Fitting a minibinder to a Halomonas RiboL-PSP-HEPN domain-containing protein

The surface that this binder covers on its target, a RiboL-PSP-HEPN domain-containing protein from Halomonas, is mostly helical. Acidic side chains lie among exposed hydrophobic ones, and a strand adds a tryptophan.

Target sequence: MKSILIDACVARLEGFRKYTEELDAKFQSDKRAIVESYDLSPDNYGQDEDEYNDIIEFISDDIHEIENTFIDTFRKSTLVSLYSFLERQMHQLCKRVDKKNSLPIAVTDLRGEGVVRSKMYLEKMVSVDFSSGGMNALWSAISDLNKLRNQIVHEEGYVKSTTPPSTIENIVNNTPDLGYGWNNQIKVEMNYIDSTIKTIERFLSNLYNQAL

The starting minibinder, 63 residues long: MSKELSKEQEKQVKFLERQKKKMEERYEELAKHATKGDAATLYYMEHTIYVFEYIINLVYESA

The two are predicted to dock like this:
């Protein structure tokens, strides 16, 4: 049972990995093609730095569009989809352990929702250990993903600067592969997506091994 | 592993590095006295600096 579930999870996450790698490569190729369409040899533009800088401005505008209309949307949508996949797998696991052990309550009987509610159910009802064997770090990363996803979905990734810094500000500031673009909108690097896929795989594999 | 540039590539990188440095200096000078009305200009300068870096990296990738 659990081996089949782990293999299905790994296969689905490999699908995410291939999809993201192919689209990232396409967008990087598009950016490269913009630059390569111009001959940027200084000799081709004479001694006039203004003419050269006008060409750089055209390139900059086109790259900005790719990065802030296409790449940004792609990366944020991918994170939301990865979160939704994780949430569903955890919810289905709660239903499987309920049935397997004839538990007195369902996950939907607990307060809250999402990955936090499912974590609580597994911890309290079937004694899943979220603190040892590397699970503390994995759960911490998933907790950060949960807050990041909420910010993306409800605030379009915009972060209001506060004193002291908010929880989401601390997550962005302490996560090398997260940053800010225009007007404090969160920016997501590909390494964060790659890391998130690995985190979900390790986390779900551990959950299935403990609960089933 | 070292990347070895051709003479033409070295000339191009040196020119791009000079232009990038000029923009960095303009950015720093504006930032010293910036008001809220300068935010868009500072953002544009940062993006242009990134574009110089991006092009320079493409040259090294071609080496």
């Amino acid at each position: 049972m659990k081996s089949i579930l782990i293999d299905a999870c790994v296969a689905r996450l490999e699908g995410f990995r291939k999809y993201t790698e192919e689209l990232d490569a396409k967008f990087q190729s598009d950016k490269r093609a913009i630059v390569e369409s111009y001959d940027l040899s200084p000799d081709n533009y004479g001694q006039d730095e203004d003419e050269y800088n006008d060409i750089i401005e055209f390139i900059s505008d086109d790259i900005h569009e790719i990065e802030n209309t296409f790449i940004d949307t792609f990366r944020k949508s991918t994170l939301v989809s990865l979160y939704s996949f994780l949430e569903r797998q955890m919810h289905q696991l709660c239903k499987r352990v309920d049935k397997k052990n004839s538990l007195p309550i369902a996950v939907t009987d607990l307060r809250g929702e999402g990955v936090v509610r499912s974590k609580m159910y597994l911890e309290k009802m079937v004694s899943v250990d979220f603190s040892s064997g590397g699970m503390n770090a994995l759960w911490s990363a998933i907790s950060d993903l949960n807050k990041l996803r909420n910010q993306i979905v409800h605030e379009e990734g915009y972060v209001k600067s506060t004193t002291p810094p908010s929880t989401i500000e601390n997550i962005v500031n302490n996560t090398p592969d997260l940053g800010y673009g225009w007007n404090n909108q969160i920016k997501v690097e590909m390494n964060y997506i790659d890391s998130t896929i690995k985190t979900i795989e390790r986390f779900l594999s551990n959950l299935y091994n403990q609960a089933l | 592993m070292s990347k070895e540039l051709s003479k033409e590539q070295e000339k191009q990188v040196k020119f791009l590095e000079r232009q990038k440095k000029k923009m960095e200096e303009r950015y720093e000078e504006l930032a010293k006295h910036a008001t809220k009305g300068d935010a868009a200009t500072l953002y544009y300068m940062e993006h242009t600096i990134y574009v110089f870096e991006y092009i320079i990296n493409l040259v090294y990738e071609s080496a």

All structures and outcomes here are computed predictions, not measurements. Each mutant carries swaps made in the parent, the best design so far. Residues belong to the binder unless marked as the target's.

Is binding tighter, looser or the same with Lys22Met and Ala39Tyr?

Result: Predicted to be far looser. Lys22, on the first helix, forms a salt bridge with target Glu49, while Ala39, on the second, grazes target Trp182. Methionine removes the charge and tyrosine adds bulk. The mutant cannot be placed reliably on the target, and either swap could be responsible.

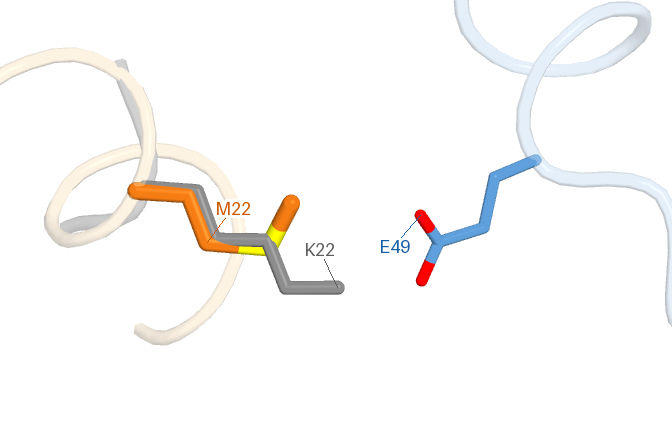
Lys22Met laid onto the parent's pose, with the old side chain gray, the new one orange and target Glu49 blue. Dashes in these pictures mark polar contacts in a single prediction; the description keeps to bonds found in a majority of the models.

Which binds more strongly, the parent or the mutant with Gln19His and Ile55Met?

Result: Neither; the predictions look equivalent, so the parent stays. Position 19 trades a hydrogen bond to target Glu49 for packing against target Tyr52. Met55 keeps isoleucine's contacts with target Val35 and Leu40 and adds target Ile56. Elsewhere, Ala40 and Thr48 gain contacts while Leu16 loses its packing, so the changes may cancel.

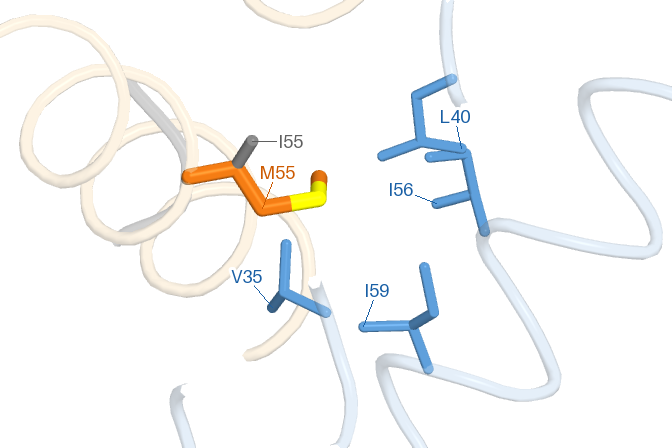
Ile55Met beside target Val35, Leu40, Ile56 and Ile59.

Do Phe52Tyr and Ile55Leu improve binding, or are they a liability?

Result: The pair is predicted to be neutral and is not kept. Either ring at 52 rests on target Ile56, and leucine, like isoleucine, meets target Val35 and Leu40. Glu8 gains a hydrogen bond to target Ser41, with no evident net benefit.

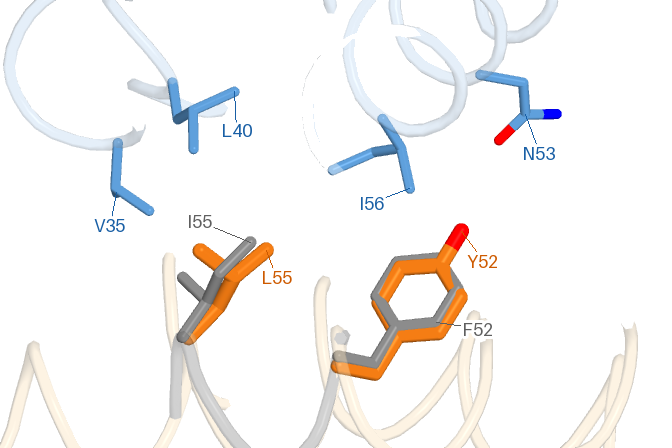
Ile55Leu and Phe52Tyr with target Val35, Leu40, Asn53 and Ile56.

What is the expected effect of Lys22Val?

Result: It is expected to diminish binding. The mutant's placement is uncertain, but short, uncharged valine cannot reproduce lysine's salt bridge to target Glu49. Since this swap comes alone, it suggests that the charge pair matters.

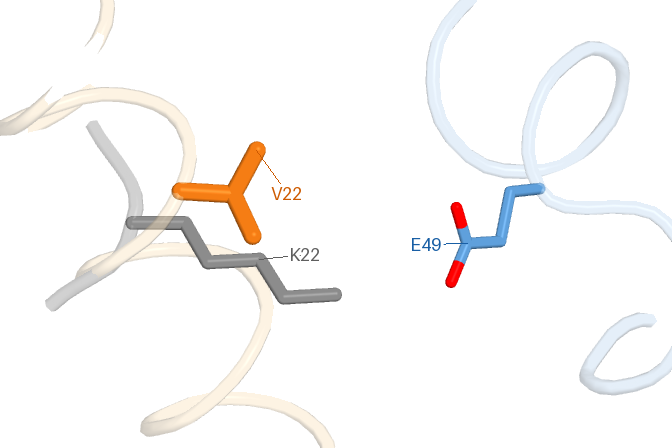
Lys22Val near target Glu49.

What do Leu16His and His47Ser do to affinity?

Result: They reduce predicted affinity. In the parent, Leu16 lies against target Tyr52, and His47 hydrogen-bonds to target Ser60 while nestling among target Ser60, Ile63 and His64. The mutant has no dependable pose. Added polarity at 16 or lost bulk at 47 could explain the drop.

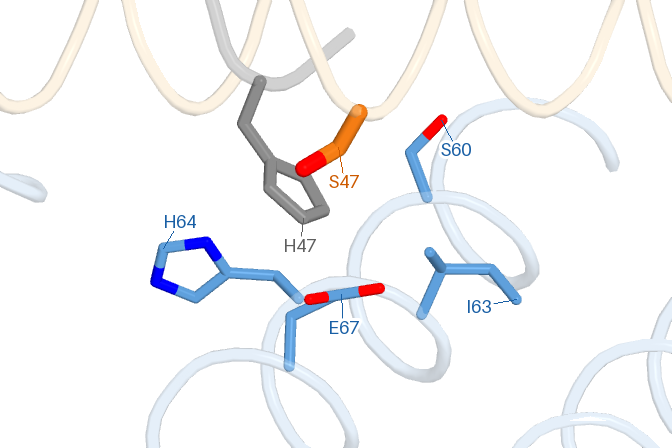
His47Ser with target Ser60, Ile63, His64 and Glu67.

Can Ala39Arg and Leu58Ser be made without losing binding?

Result: No, predicted binding drops sharply. Leu58 covers target Arg32 and Val35, a job that small, polar serine probably does poorly. Arginine puts a long, charged chain where alanine only brushes target Trp182. With no trustworthy model of the complex, the two effects cannot be separated.

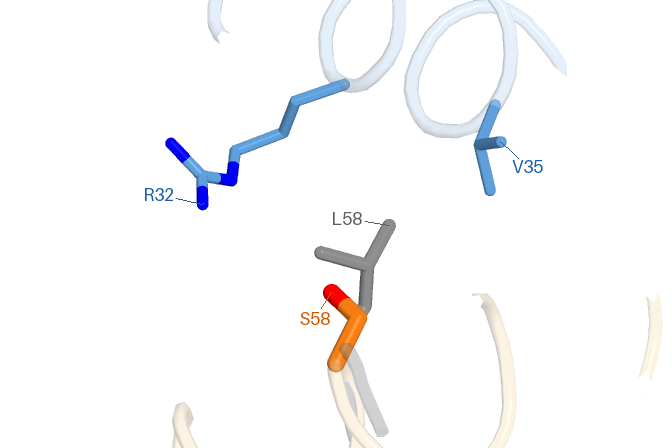
Leu58Ser laid onto the parent's pose, beside target Arg32 and Val35.

Does Tyr54His make binding tighter, looser or no different?

Result: Much looser, by prediction. Tyr54 packs against target Lys31 and Val35 and hydrogen-bonds to the backbone of target Arg32. The mutant's contacts are uncertain, but histidine's smaller ring probably cannot supply both that packing surface and the reach of tyrosine's hydroxyl.

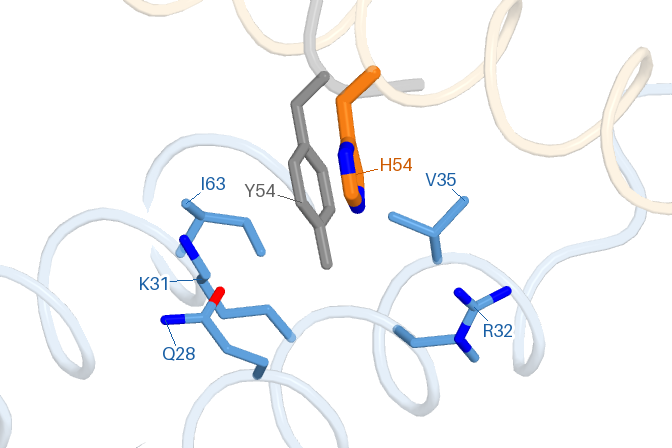
Tyr54His among target Gln28, Lys31, Arg32, Val35 and Ile63.

How does His47Asp rank against the parent?

Result: The parent is predicted to bind far more strongly. Aspartate removes the ring that sits against target Ser60, Ile63 and His64, and no convincing pose emerges. It would also bring negative charge near target Glu67, which may explain why it fares worse than the mutant containing serine here.

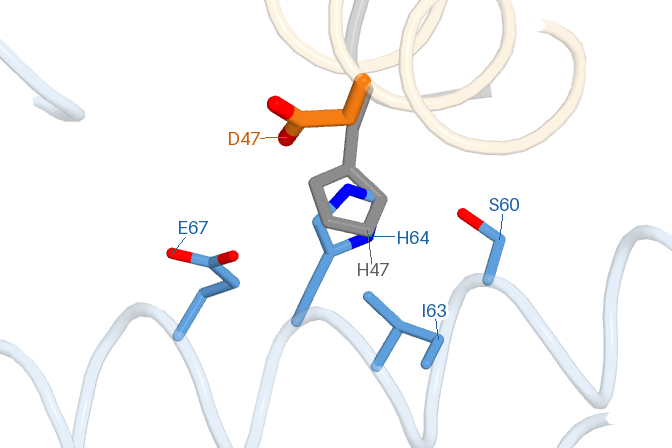
His47Asp with target Ser60, Ile63, His64 and Glu67.

Are Tyr44Arg and Thr48Val an improvement or a liability?

Result: They improve predicted binding, and this mutant becomes the parent. Tyr44 touches and hydrogen-bonds to target Glu57, whereas Arg44 forms salt bridges with both target Glu57 and Asp61. Position 48 makes only glancing contact before and after. His47 gains a hydrogen bond to target Glu67, while Glu61 loses its bridge to target Arg32. Charge matching is the likeliest explanation, though neither swap is tested alone.

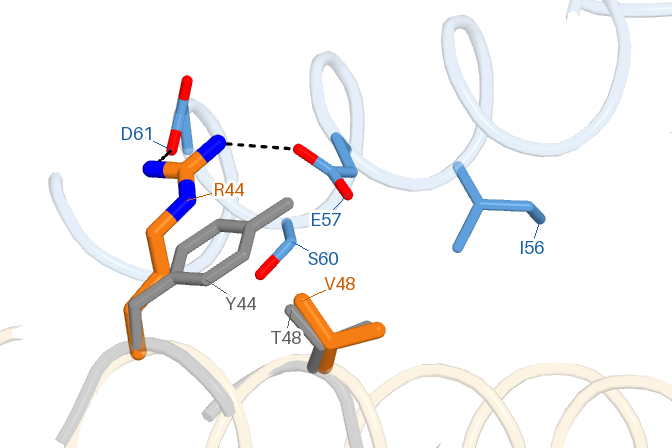
Tyr44Arg and Thr48Val facing target Ile56, Glu57, Ser60 and Asp61.

What effect should Tyr43Gln and Ile55Leu have on binding?

Result: They are expected to diminish it greatly. Tyr43 packs against target His64 and Trp182 and hydrogen-bonds to that histidine, while Ile55 meets target Val35 and Leu40. The mutant's position is unresolved. Leucine preserves the contacts at 55 in an earlier mutant, so suspicion falls mainly on losing the ring at 43.

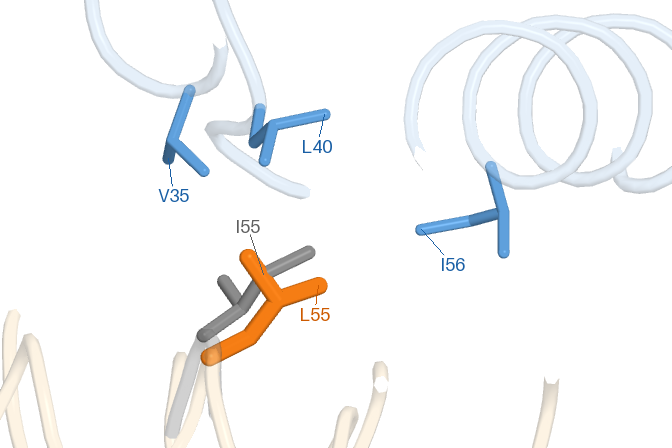
Ile55Leu beside target Val35, Leu40 and Ile56.

What does Tyr43Leu do to affinity?

Result: It lowers computed affinity. Leucine still reaches target Trp182 but gives up both the packing and the hydrogen bond with target His64. Other contacts go too, including Arg44's bridge to target Glu57 and Tyr50's hydrogen bond to target Lys31. Hydrophobicity alone seems insufficient here.

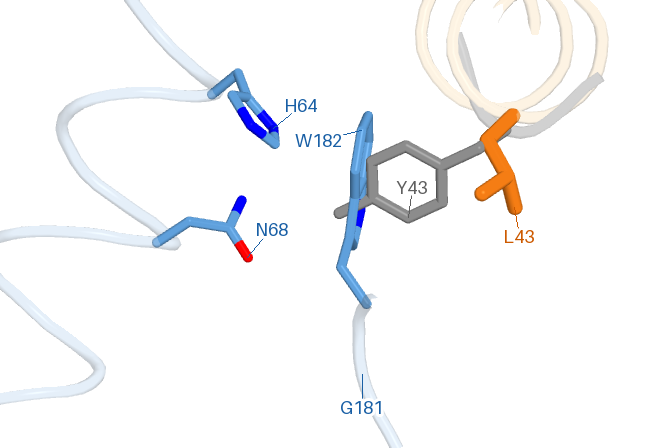
Tyr43Leu with target His64, Asn68, Gly181 and Trp182.

Can the binder take Leu16Val and Lys22Glu without losing its hold?

Result: No, modelled binding falls steeply. Valine scarcely reaches target Tyr52, where leucine packs, and Glu22 replaces the salt bridge to target Glu49 with a like charge. Tyr43 and His47 also lose hydrogen bonds to target His64 and Ser60, respectively. Repulsion plausibly compounds the lost packing.

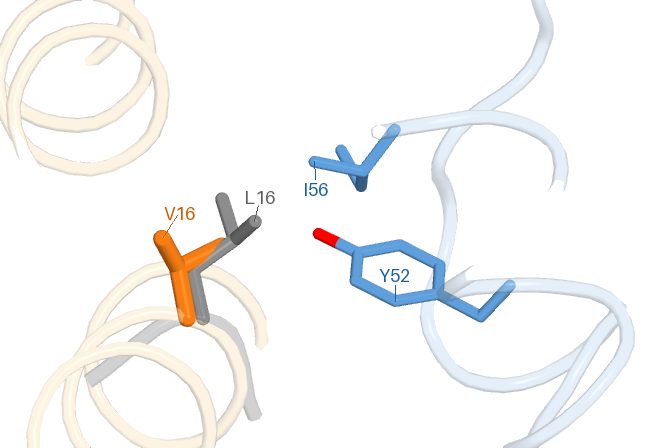
Leu16Val near target Tyr52 and Ile56.

What is the verdict on Leu16Val with Ala39Ile: tighter, looser or the same?

Result: Looser in the prediction. Val16 again only skims target Tyr52, while Ile39 contacts target Trp182 as alanine does in this parent. New packing from Phe52 to target Tyr52 and a restored bridge from Glu61 to target Arg32 do not make up the loss. Shortening residue 16 is a plausible cause, and the milder decline hints that Glu22 adds harm in the previous mutant.

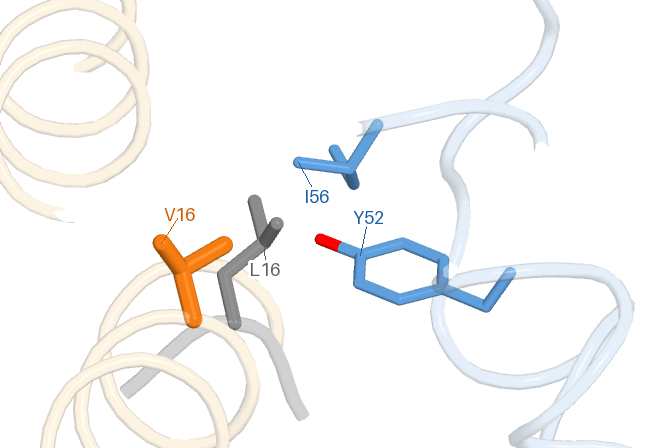
Leu16Val alongside target Tyr52 and Ile56.

Which is the stronger binder, the parent or the mutant with Gln19Met and Met23Gln?

Result: The mutant is predicted to be stronger and becomes the parent. Gln19, which by this stage hydrogen-bonds to target Asn53, gives way to a methionine lying against target Glu49. Met23 grazes target Glu57, and Gln23 has no consistent partner. These contacts do not clearly explain the gain.

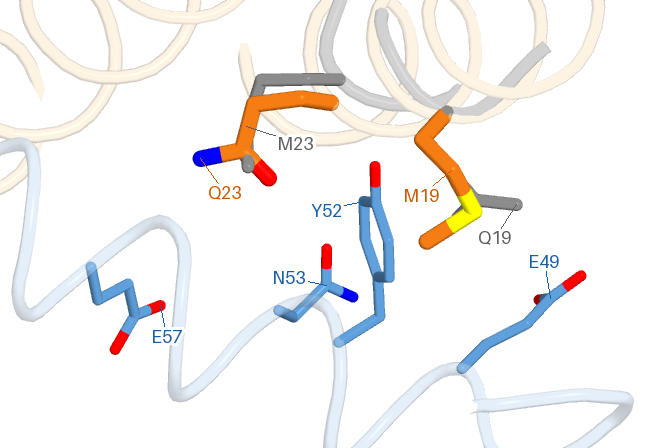
Gln19Met and Met23Gln with target Glu49, Tyr52, Asn53 and Glu57.

Does Phe52Tyr alone help binding or hinder it?

Result: It helps predicted binding and is carried forward. The ring stays on target Ile56, and the added hydroxyl hydrogen-bonds to target Asn53. Met19 and Gln23 now engage that asparagine too, and Val48 settles against target Glu57. The earlier neutral outcome may reflect the accompanying Ile55Leu or the different neighbors at 19 and 23.

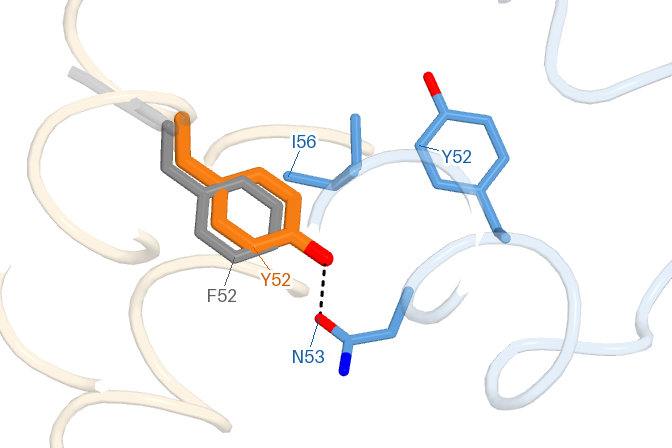
Phe52Tyr beside target Tyr52, Asn53 and Ile56.

What is the expected effect of Ala39Met and Val48Ala?

Result: They are expected to weaken binding. Met39, like alanine in this parent, hardly meets target Trp182. Ala48 loses valine's packing against target Glu57, and Gln23 loses its hydrogen bond to target Asn53. Reduced bulk at 48 may be the cause, though it is not isolated.

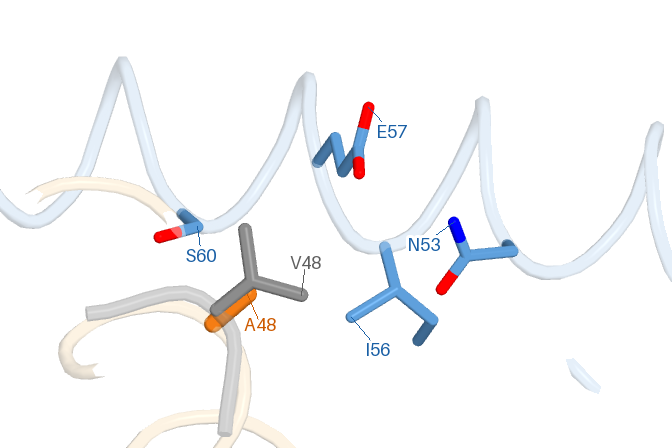
Val48Ala with target Asn53, Ile56, Glu57 and Ser60.

The best design overall carries Gln19Met, Met23Gln, Tyr44Arg, Thr48Val and Phe52Tyr. It is predicted to bind far better than the start, with a confidently modelled interface.

Final sequence: MSKELSKEQEKQVKFLERMKKKQEERYEELAKHATKGDAATLYRMEHVIYVYEYIINLVYESA

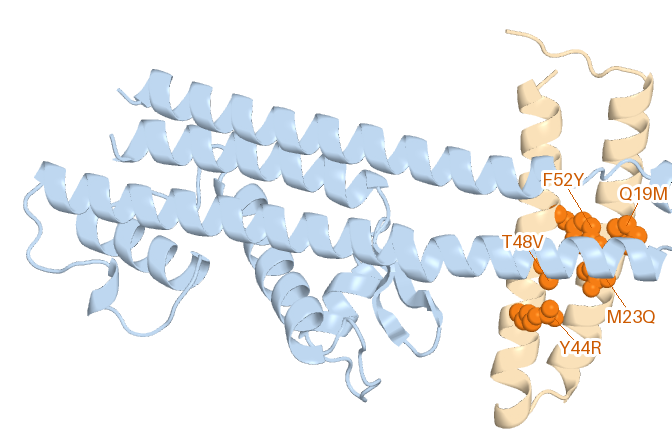
The final complex, with the target pale blue, the binder pale orange and side chains that differ from the start as orange spheres.

The predictions favor positive charges opposite this target's acids: Lys22 at target Glu49, and Arg44 at target Glu57 and Asp61. Lys11, Arg18 and Arg26 form further salt bridges in the final model, though they are never varied.

Along the second helix, the predictions favor rings that both pack and hydrogen-bond: Tyr43 at target His64, His47 at target Ser60, Tyr52 at target Asn53 and Ile56, and Tyr54 at target Lys31, Arg32 and Val35. Hydrophobic side chains fill in around them, with Leu16 on target Tyr52, Met19 and Val48 along the acidic helix, and Ile55 and Leu58 over target Val35, although the evidence for these comes from paired swaps.

Predicted binding suffers in every mutant that enlarges Ala39 or shortens Leu16, Val48 or Leu58, always alongside another swap. The clearest things to avoid are losing the positive charge at 22, placing acids opposite the target's acids, and giving up the rings of Tyr43, His47 or Tyr54.